The target is the Holliday junction resolvase RusA-like endonuclease from Actinomycetes.

Target sequence: MTGHDLPGRHLVTLEVQGRPASYSSAAETPWKEAVRFAVAASGVLVVPRSPRFAVGIDFRTPAARNANEIWDLDNLVKPTLDALEGVFGFRQWKGSAQAADDRVDHLSASKRTVADGEPPGAIITIHVLGV

Starting nanobody, numbered sequentially along the chain: QVQLQESGGGLVQAGGSLRLSCAASGRTSGIRETGWFRQAPGKEREFVAAINPLRGEPYDADSVKGRFAISRDNAKNTVYLQMNSLKPEDTAVYYCAAVRLQRIGGTPIFKTYWGQGTQVTVSS

The predicted pose of the binder on its target:
């Protein structure tokens, strides 16, 4: 399924269609909403004893249309992890809920350009690590 | 694959009603959730409402609570969004979205699908 050898036990795999978004780009909110919709549909629930996670993300990005269209892998990862709050849970921070992605102990990510006719998106694989 | 086709959009006066339809075709047997999002001009796309076709209760965004209702006709593979008490701020392109569960080698994969959208315009 993915190119990642993730530790732990498989929890869920999401295949999200849509243009992946870099941090602070105009596409950030639509991308996060697409990821959150997939999480909600999966039925994954945060357990009371907040486990640790391994996450693998395989991005498929559109071909660059010009020299200014840059697909930095690390900038793609952050909005995607932020949108996984339904899996990792939330922590209170200054009176508001924040994604608890500090529970991700293993992260593996890749990106590639879409093939002709292939839609852009990402495959997101999440494992639960041992207690 | 799953194809989603929205219909039922149009022009309506404030206070009026519209019913949007989202017809699913293709490999529909694994759809676990169908929902509606909307995007107003100059704004980011936002969640409106969703329904699980088998077990879940419908749920909706606070901005439409009490005014919009999502429902499903299983025989037609169609999800409806009934929009009542429409306001000019409800003007947007409304998109249908679905998530389908498929299993590859026993591994559950949840894949998203999007329709092309239908325009709703609410005049004052």

The structures here are computed rather than measured, so read every effect on binding as a prediction.

## Trial 1: T112N

Q: The binder's T112, in CDR3, pairs its backbone with that of target E15 and also hydrogen bonds to the backbone of target Q17. What does T112N do?

A: The variant is expected to be a weaker binder than its parent, the starting design. Asparagine keeps both hydrogen bonds and adds contact with target V16 and Q17, so the contacts do not explain the loss. Threonine's branched shape may simply fit better. The parent changes only when a trial improves on it, so T112 stays.

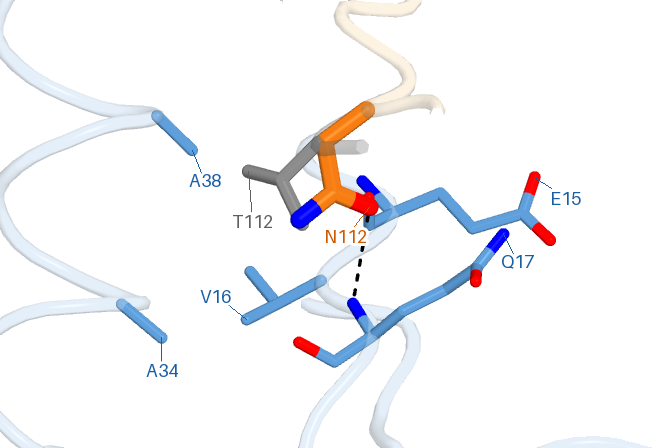
T112N beside target E15, V16 and Q17, with the old side chain gray, the new one orange and target residues blue. Throughout, dashed lines are the polar contacts of just the one model drawn; the text goes by what most predictions agree on, which may be fewer bonds.

## Trial 2: V99Q

Q: V99, also in CDR3, rests against F37 and A41 on a target helix. How does V99Q fare?

A: A much weaker binder is expected, and the variant has no reliable placement on the target. Glutamine is longer than valine and ends in a polar amide, which probably suits this nonpolar patch poorly.

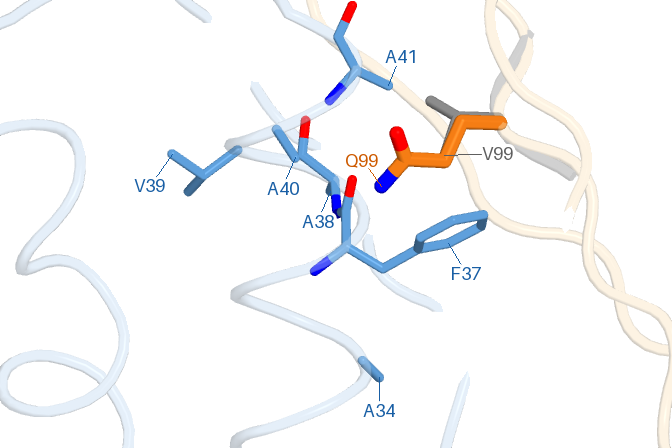
V99Q overlaid on the parent's pose, near target F37, A38 and A41.

## Trial 3: P58T

Q: P58 lies in CDR2 and makes no consistent contact with the target. Does P58T matter?

A: Predicted binding is about the same. Threonine makes no lasting contact either, which likely explains the indifference. The parent keeps its proline.

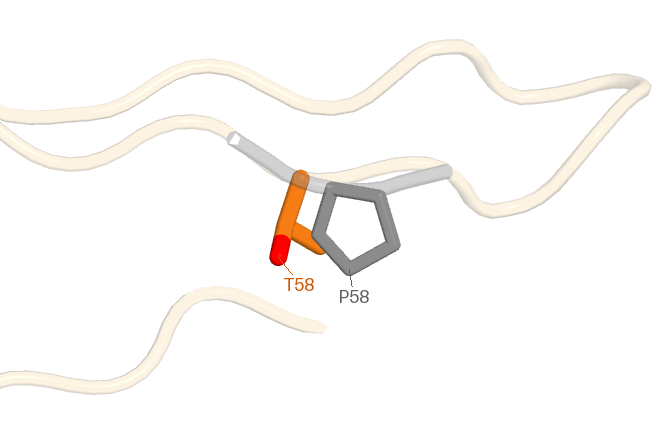
P58T, with no target residue close enough to be drawn.

## Trial 4: A98P

Q: A98, near the start of CDR3, only grazes target F37. What follows from A98P?

A: This design is expected to be a far weaker binder, and its position on the target becomes uncertain. Proline restricts the backbone and removes an amide hydrogen, so it may distort the base of the loop, where the binder's A97 and V99 both meet target F37.

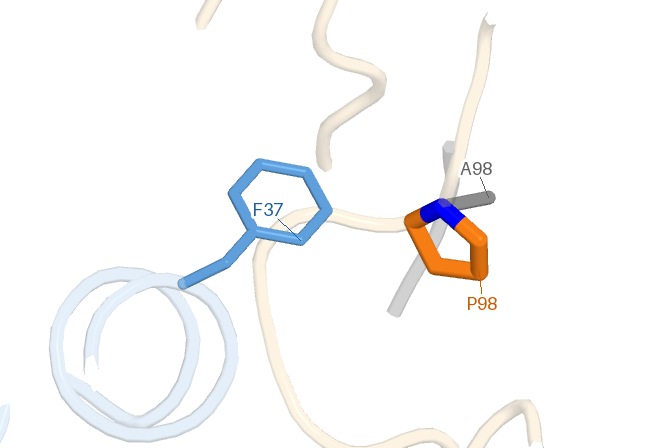
A98P overlaid on the parent's pose, beside target F37.

## Trial 5: V99T

Q: The binder's V99 touches target F37 and A41. What happens when V99T swaps one of its methyl groups for a hydroxyl?

A: The result is expected to be a much weaker binder. T99 still meets target A41 but loses F37, and the binder's T112 loses its hydrogen bond to target Q17. New contacts, from binder E33 to target A40 and from T112 to target F37, do not compensate. Since the two side chains are nearly the same shape, the likely cost is placing a polar group against a nonpolar surface.

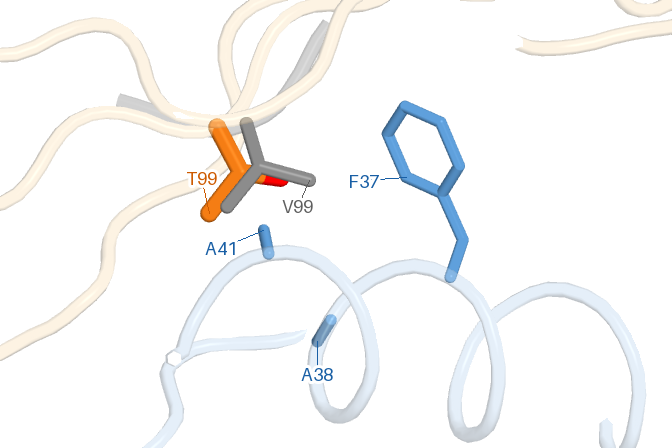
V99T with target F37, A38 and A41.

## Trial 6: T112R

Q: The binder's T112 hydrogen bonds to the target backbone at E15 and Q17. What comes of the long, positively charged side chain of T112R?

A: Expect a far weaker binder. No dependable model of the complex emerges, perhaps because arginine has too little room between the target's strand and helix.

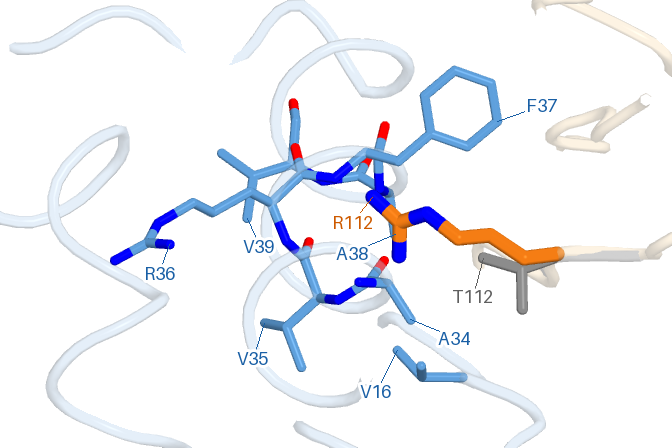
T112R overlaid on the parent's pose, near target V16, A34, F37 and A38.

## Trial 7: E33F

Q: The binder's E33, in CDR1, lies against target F37 and A41. How does E33F, which trades a charge for an aromatic ring, compare?

A: It is expected to be a much weaker binder. The ring touches target F37, A40 and A41, and binder K111 gains a salt bridge with target E15, but binder T112 loses its hydrogen bond to target Q17. The bulkier residue may shift the nanobody enough to disturb CDR3. Added contacts need not mean a better fit.

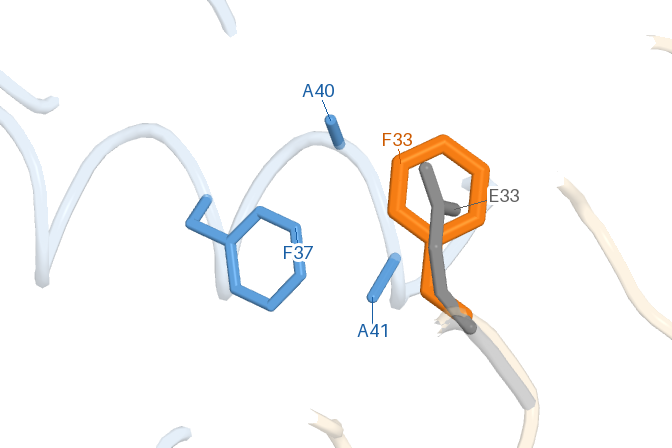
E33F with target F37, A40 and A41.

## Trial 8: T112I

Q: T112I keeps the branching of the binder's threonine but removes its hydroxyl. What does that do at a position bonded to target E15 and Q17?

A: The substitution is expected to give a far weaker binder. Isoleucine preserves the backbone pairing with E15 and nestles against target V16, A34 and A38, but the bond to Q17 is gone. Binder E33 also picks up target A40. The extra nonpolar contact apparently cannot replace that hydrogen bond.

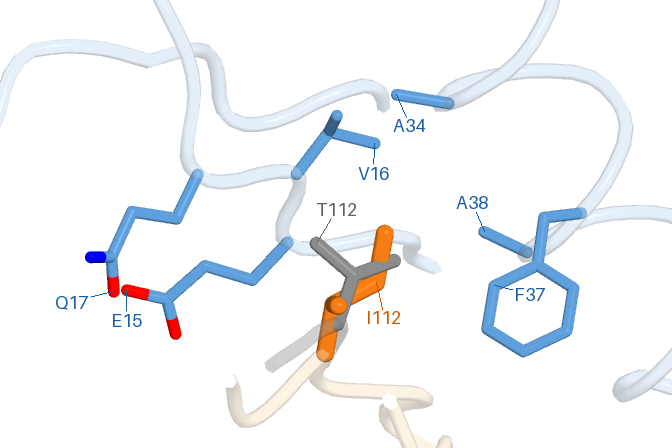
T112I among target E15, V16, Q17, A34 and A38.

## Trial 9: T112Y

Q: T112Y offers a hydroxyl at the end of an aromatic ring. How does it compare with the binder's threonine, which bonds to target E15 and Q17?

A: A much weaker binder is the prediction, with no clear docking arrangement. Tyrosine carries its hydroxyl far from where threonine does, and the ring probably crowds the target helix.

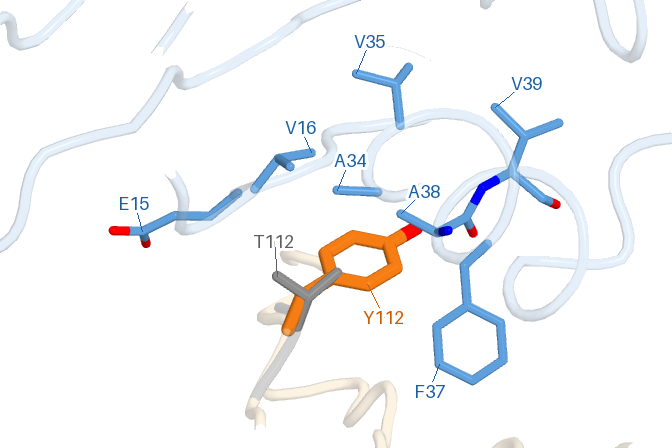
T112Y overlaid on the parent's pose, near target E15, V16, A34 and A38.

## Trial 10: G35V

Q: G35, at the end of CDR1, makes only glancing contact with target F37. What is the effect of adding a nonpolar side chain with G35V?

A: The variant is expected to be a far weaker binder and cannot be placed on the target with confidence. Glycine may leave space that the ring of target F37 needs, or valine may disturb the nanobody's own packing.

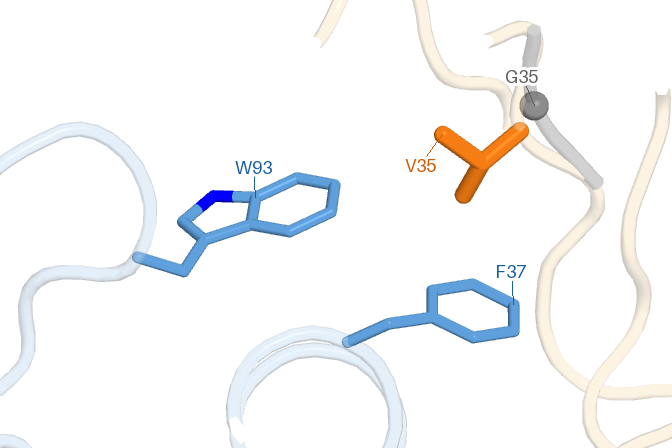
G35V with target F37 and W93.

## Trial 11: T112A

Q: T112A trims the binder residue that bonds to target E15 and Q17 down to a methyl side chain. How does it fare?

A: It is expected to be a much weaker binder, and the modelled complex is unreliable. Crowding can hardly be the cause here. Of the replacements tried at this position, asparagine costs least and is the only one seen to keep the Q17 bond, which suggests a need for a compact hydrogen bond partner.

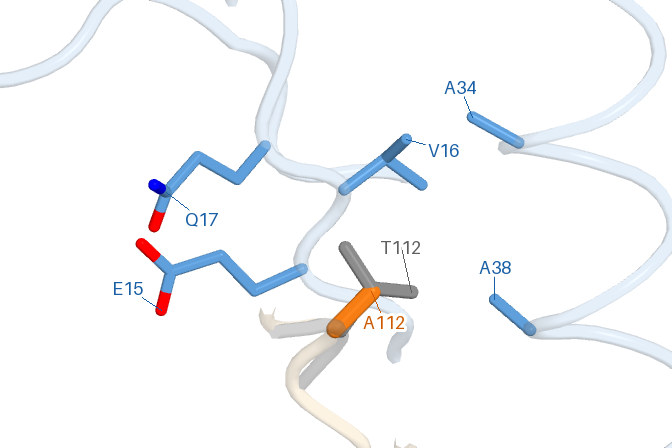
T112A with target E15, V16, Q17, A34 and A38.

## Trial 12: G35K

Q: The binder's G35 sits at the edge of contact with target F37. What does the flexible, charged side chain of G35K bring?

A: This design is expected to be a far weaker binder, with no settled position on the target. Valine and lysine differ greatly in chemistry yet fare alike, so the likely problem is having a sizeable side chain here at all.

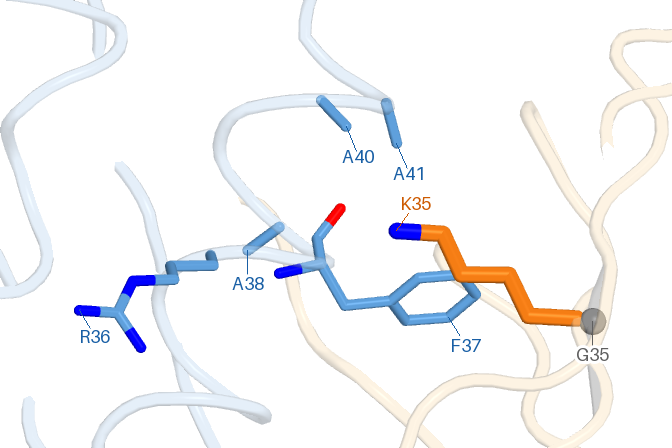
G35K overlaid on the parent's pose, near target R36, F37, A40 and A41.

## Trial 13: I109V

Q: I109, in CDR3, touches target M1 and T13. What happens when I109V shortens it by one carbon?

A: The variant is expected to be a stronger binder and becomes the parent. V109 keeps T13 and gives up M1, while the binder's framework residue W114 gains a hydrogen bond to the backbone of target Q17. Valine retains the branching that suits an extended backbone, and its smaller size may let CDR3 settle better along the target strand.

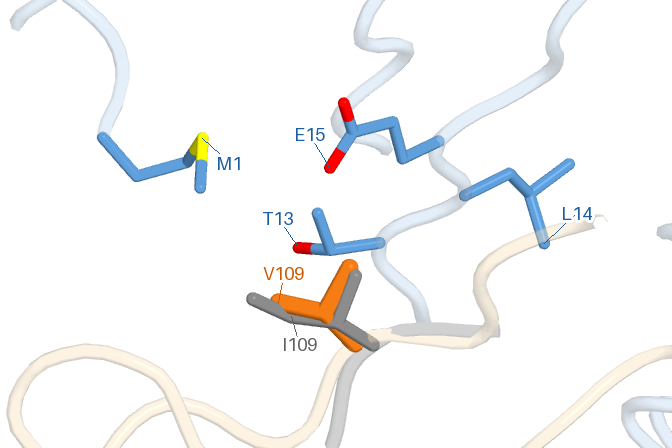
I109V with target M1, T13, L14 and E15.

## Trial 14: T34V

Q: In the new parent, T34 of CDR1 just brushes target F37. What does T34V change?

A: The design is expected to be a comparable binder, and the substitution is not carried forward. Valine has equally little contact with target F37. In the framework, E44 gains a hydrogen bond to target T29 and R45 gains one to the backbone of target P30, without a clear predicted benefit.

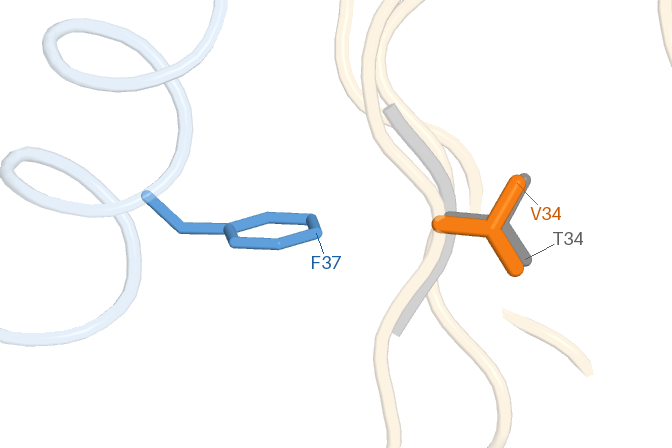
T34V beside target F37.

## Trial 15: V99A

Q: The binder's V99 covers target F37 and A41. How does V99A, smaller but still nonpolar, compare?

A: A weaker binder is expected, so valine stays. Alanine holds on to target F37 but no longer reaches A41. The penalty is milder than those of glutamine and threonine on the earlier parent, suggesting that this patch tolerates a gap better than a polar group.

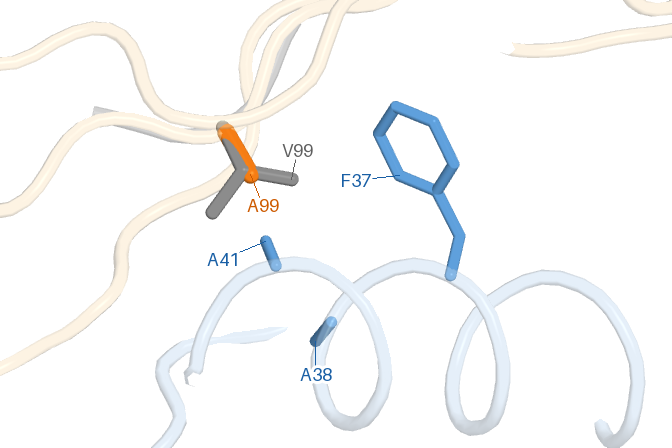
V99A with target F37, A38 and A41.

## Trial 16: I104V

Q: I104, in CDR3, leans on target M1. What is the effect of I104V?

A: Predicted binding is essentially unchanged, and the parent keeps I104. Valine has no consistent target contact, so the touch on M1, at the very end of the target chain, probably contributes little.

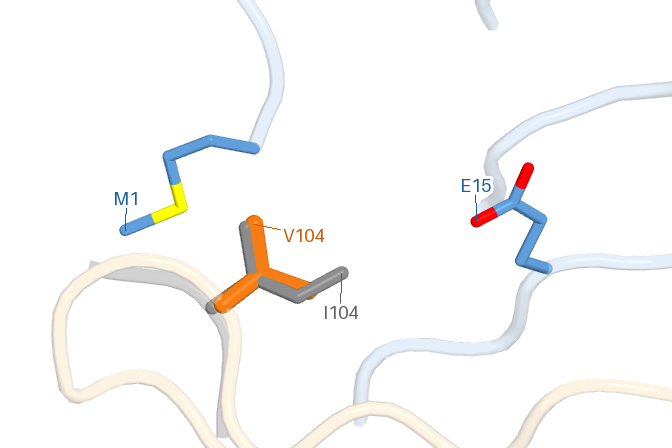
I104V with target M1 and E15.

## Trial 17: F110M

Q: F110, in CDR3, sets its ring among target V12, L14, A41 and S42, while its backbone pairs with target T13 and E15. What does F110M do?

A: It is expected to be a weaker binder and is set aside. Methionine keeps the backbone pairing and the contacts with L14, A41 and S42, but misses V12. Binder T112 and W114 both lose their bonds to target Q17, although new hydrogen bonds link binder N52 and T112 to the backbones of target A40 and E15, respectively. The broad, rigid ring probably fills this hollow and positions CDR3 better than a flexible chain does.

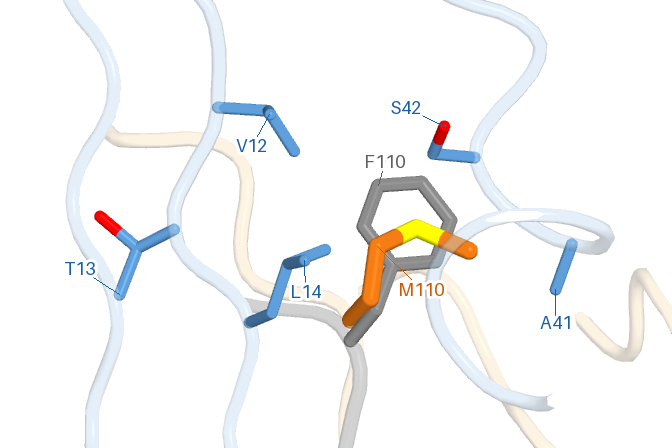
F110M among target V12, T13, L14, A41 and S42.

## Trial 18: N52Y

Q: In the parent, N52 of CDR2 has no lasting contact with the target. What comes of N52Y?

A: This variant is expected to be a stronger binder, and it replaces the parent. Tyrosine reaches target A40, plausibly extending the nonpolar contact along the helix. Binder E44 gains a hydrogen bond to target T29, and binder R45 both rests on target P30 and bonds to its backbone. The same hydrogen bonds appear with T34V without improving it, so the new packing is the likelier source of the gain.

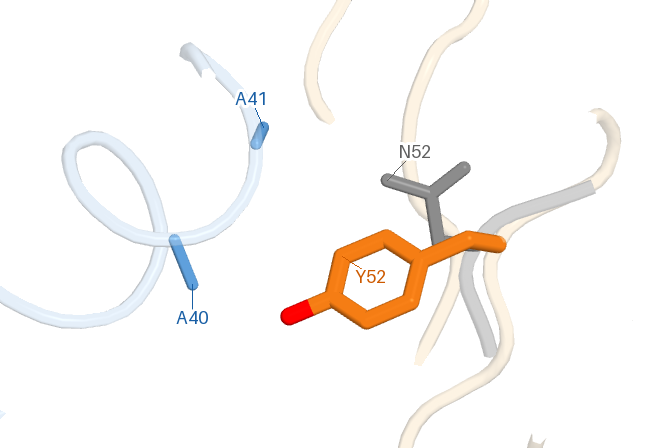
N52Y with target A40 and A41.

## What the predictions favor

The best design carries I109V+N52Y. It is expected to be a stronger binder than the starting nanobody, and its interface is modelled with confidence.

Final sequence: QVQLQESGGGLVQAGGSLRLSCAASGRTSGIRETGWFRQAPGKEREFVAAIYPLRGEPYDADSVKGRFAISRDNAKNTVYLQMNSLKPEDTAVYYCAAVRLQRIGGTPVFKTYWGQGTQVTVSS

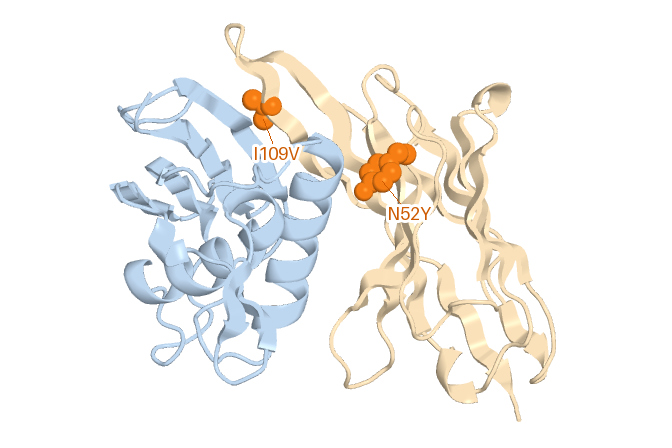
The final complex, with the target pale blue, the binder pale orange and the side chains of I109V+N52Y as orange spheres.

The predictions favor a binder whose CDR3 runs along the target strand from T13 to Q17, pairing backbone to backbone. Binder position 110 does better with phenylalanine than methionine in the hollow between strand and helix. Position 112 prefers threonine, which is compact and bonds to the backbone of target Q17. Every variant seen to lose that bond is predicted to be weaker, even when it gains other contacts. At binder position 109, valine is favored over isoleucine.

On the helix, target F37 and A41 are best met by a nonpolar valine at binder position 99, with binder E33, F37 and A97 also surrounding the target's ring. Tyrosine at binder position 52 extends the interface to target A40. The framework's E44, R45 and F47 add hydrogen bonds to target T29, P30 and E33, though no trial tests them directly.

The changes to avoid in the binder are a polar or undersized residue at 99, a bulky or nonpolar one at 112, proline at 98, phenylalanine at 33 and added bulk at G35. The substitutions tried at 34, 58 and 104 make little predicted difference, but light contact alone does not make a position safe to change: G35 and A98 scarcely meet the target, and the predictions strongly favor keeping both.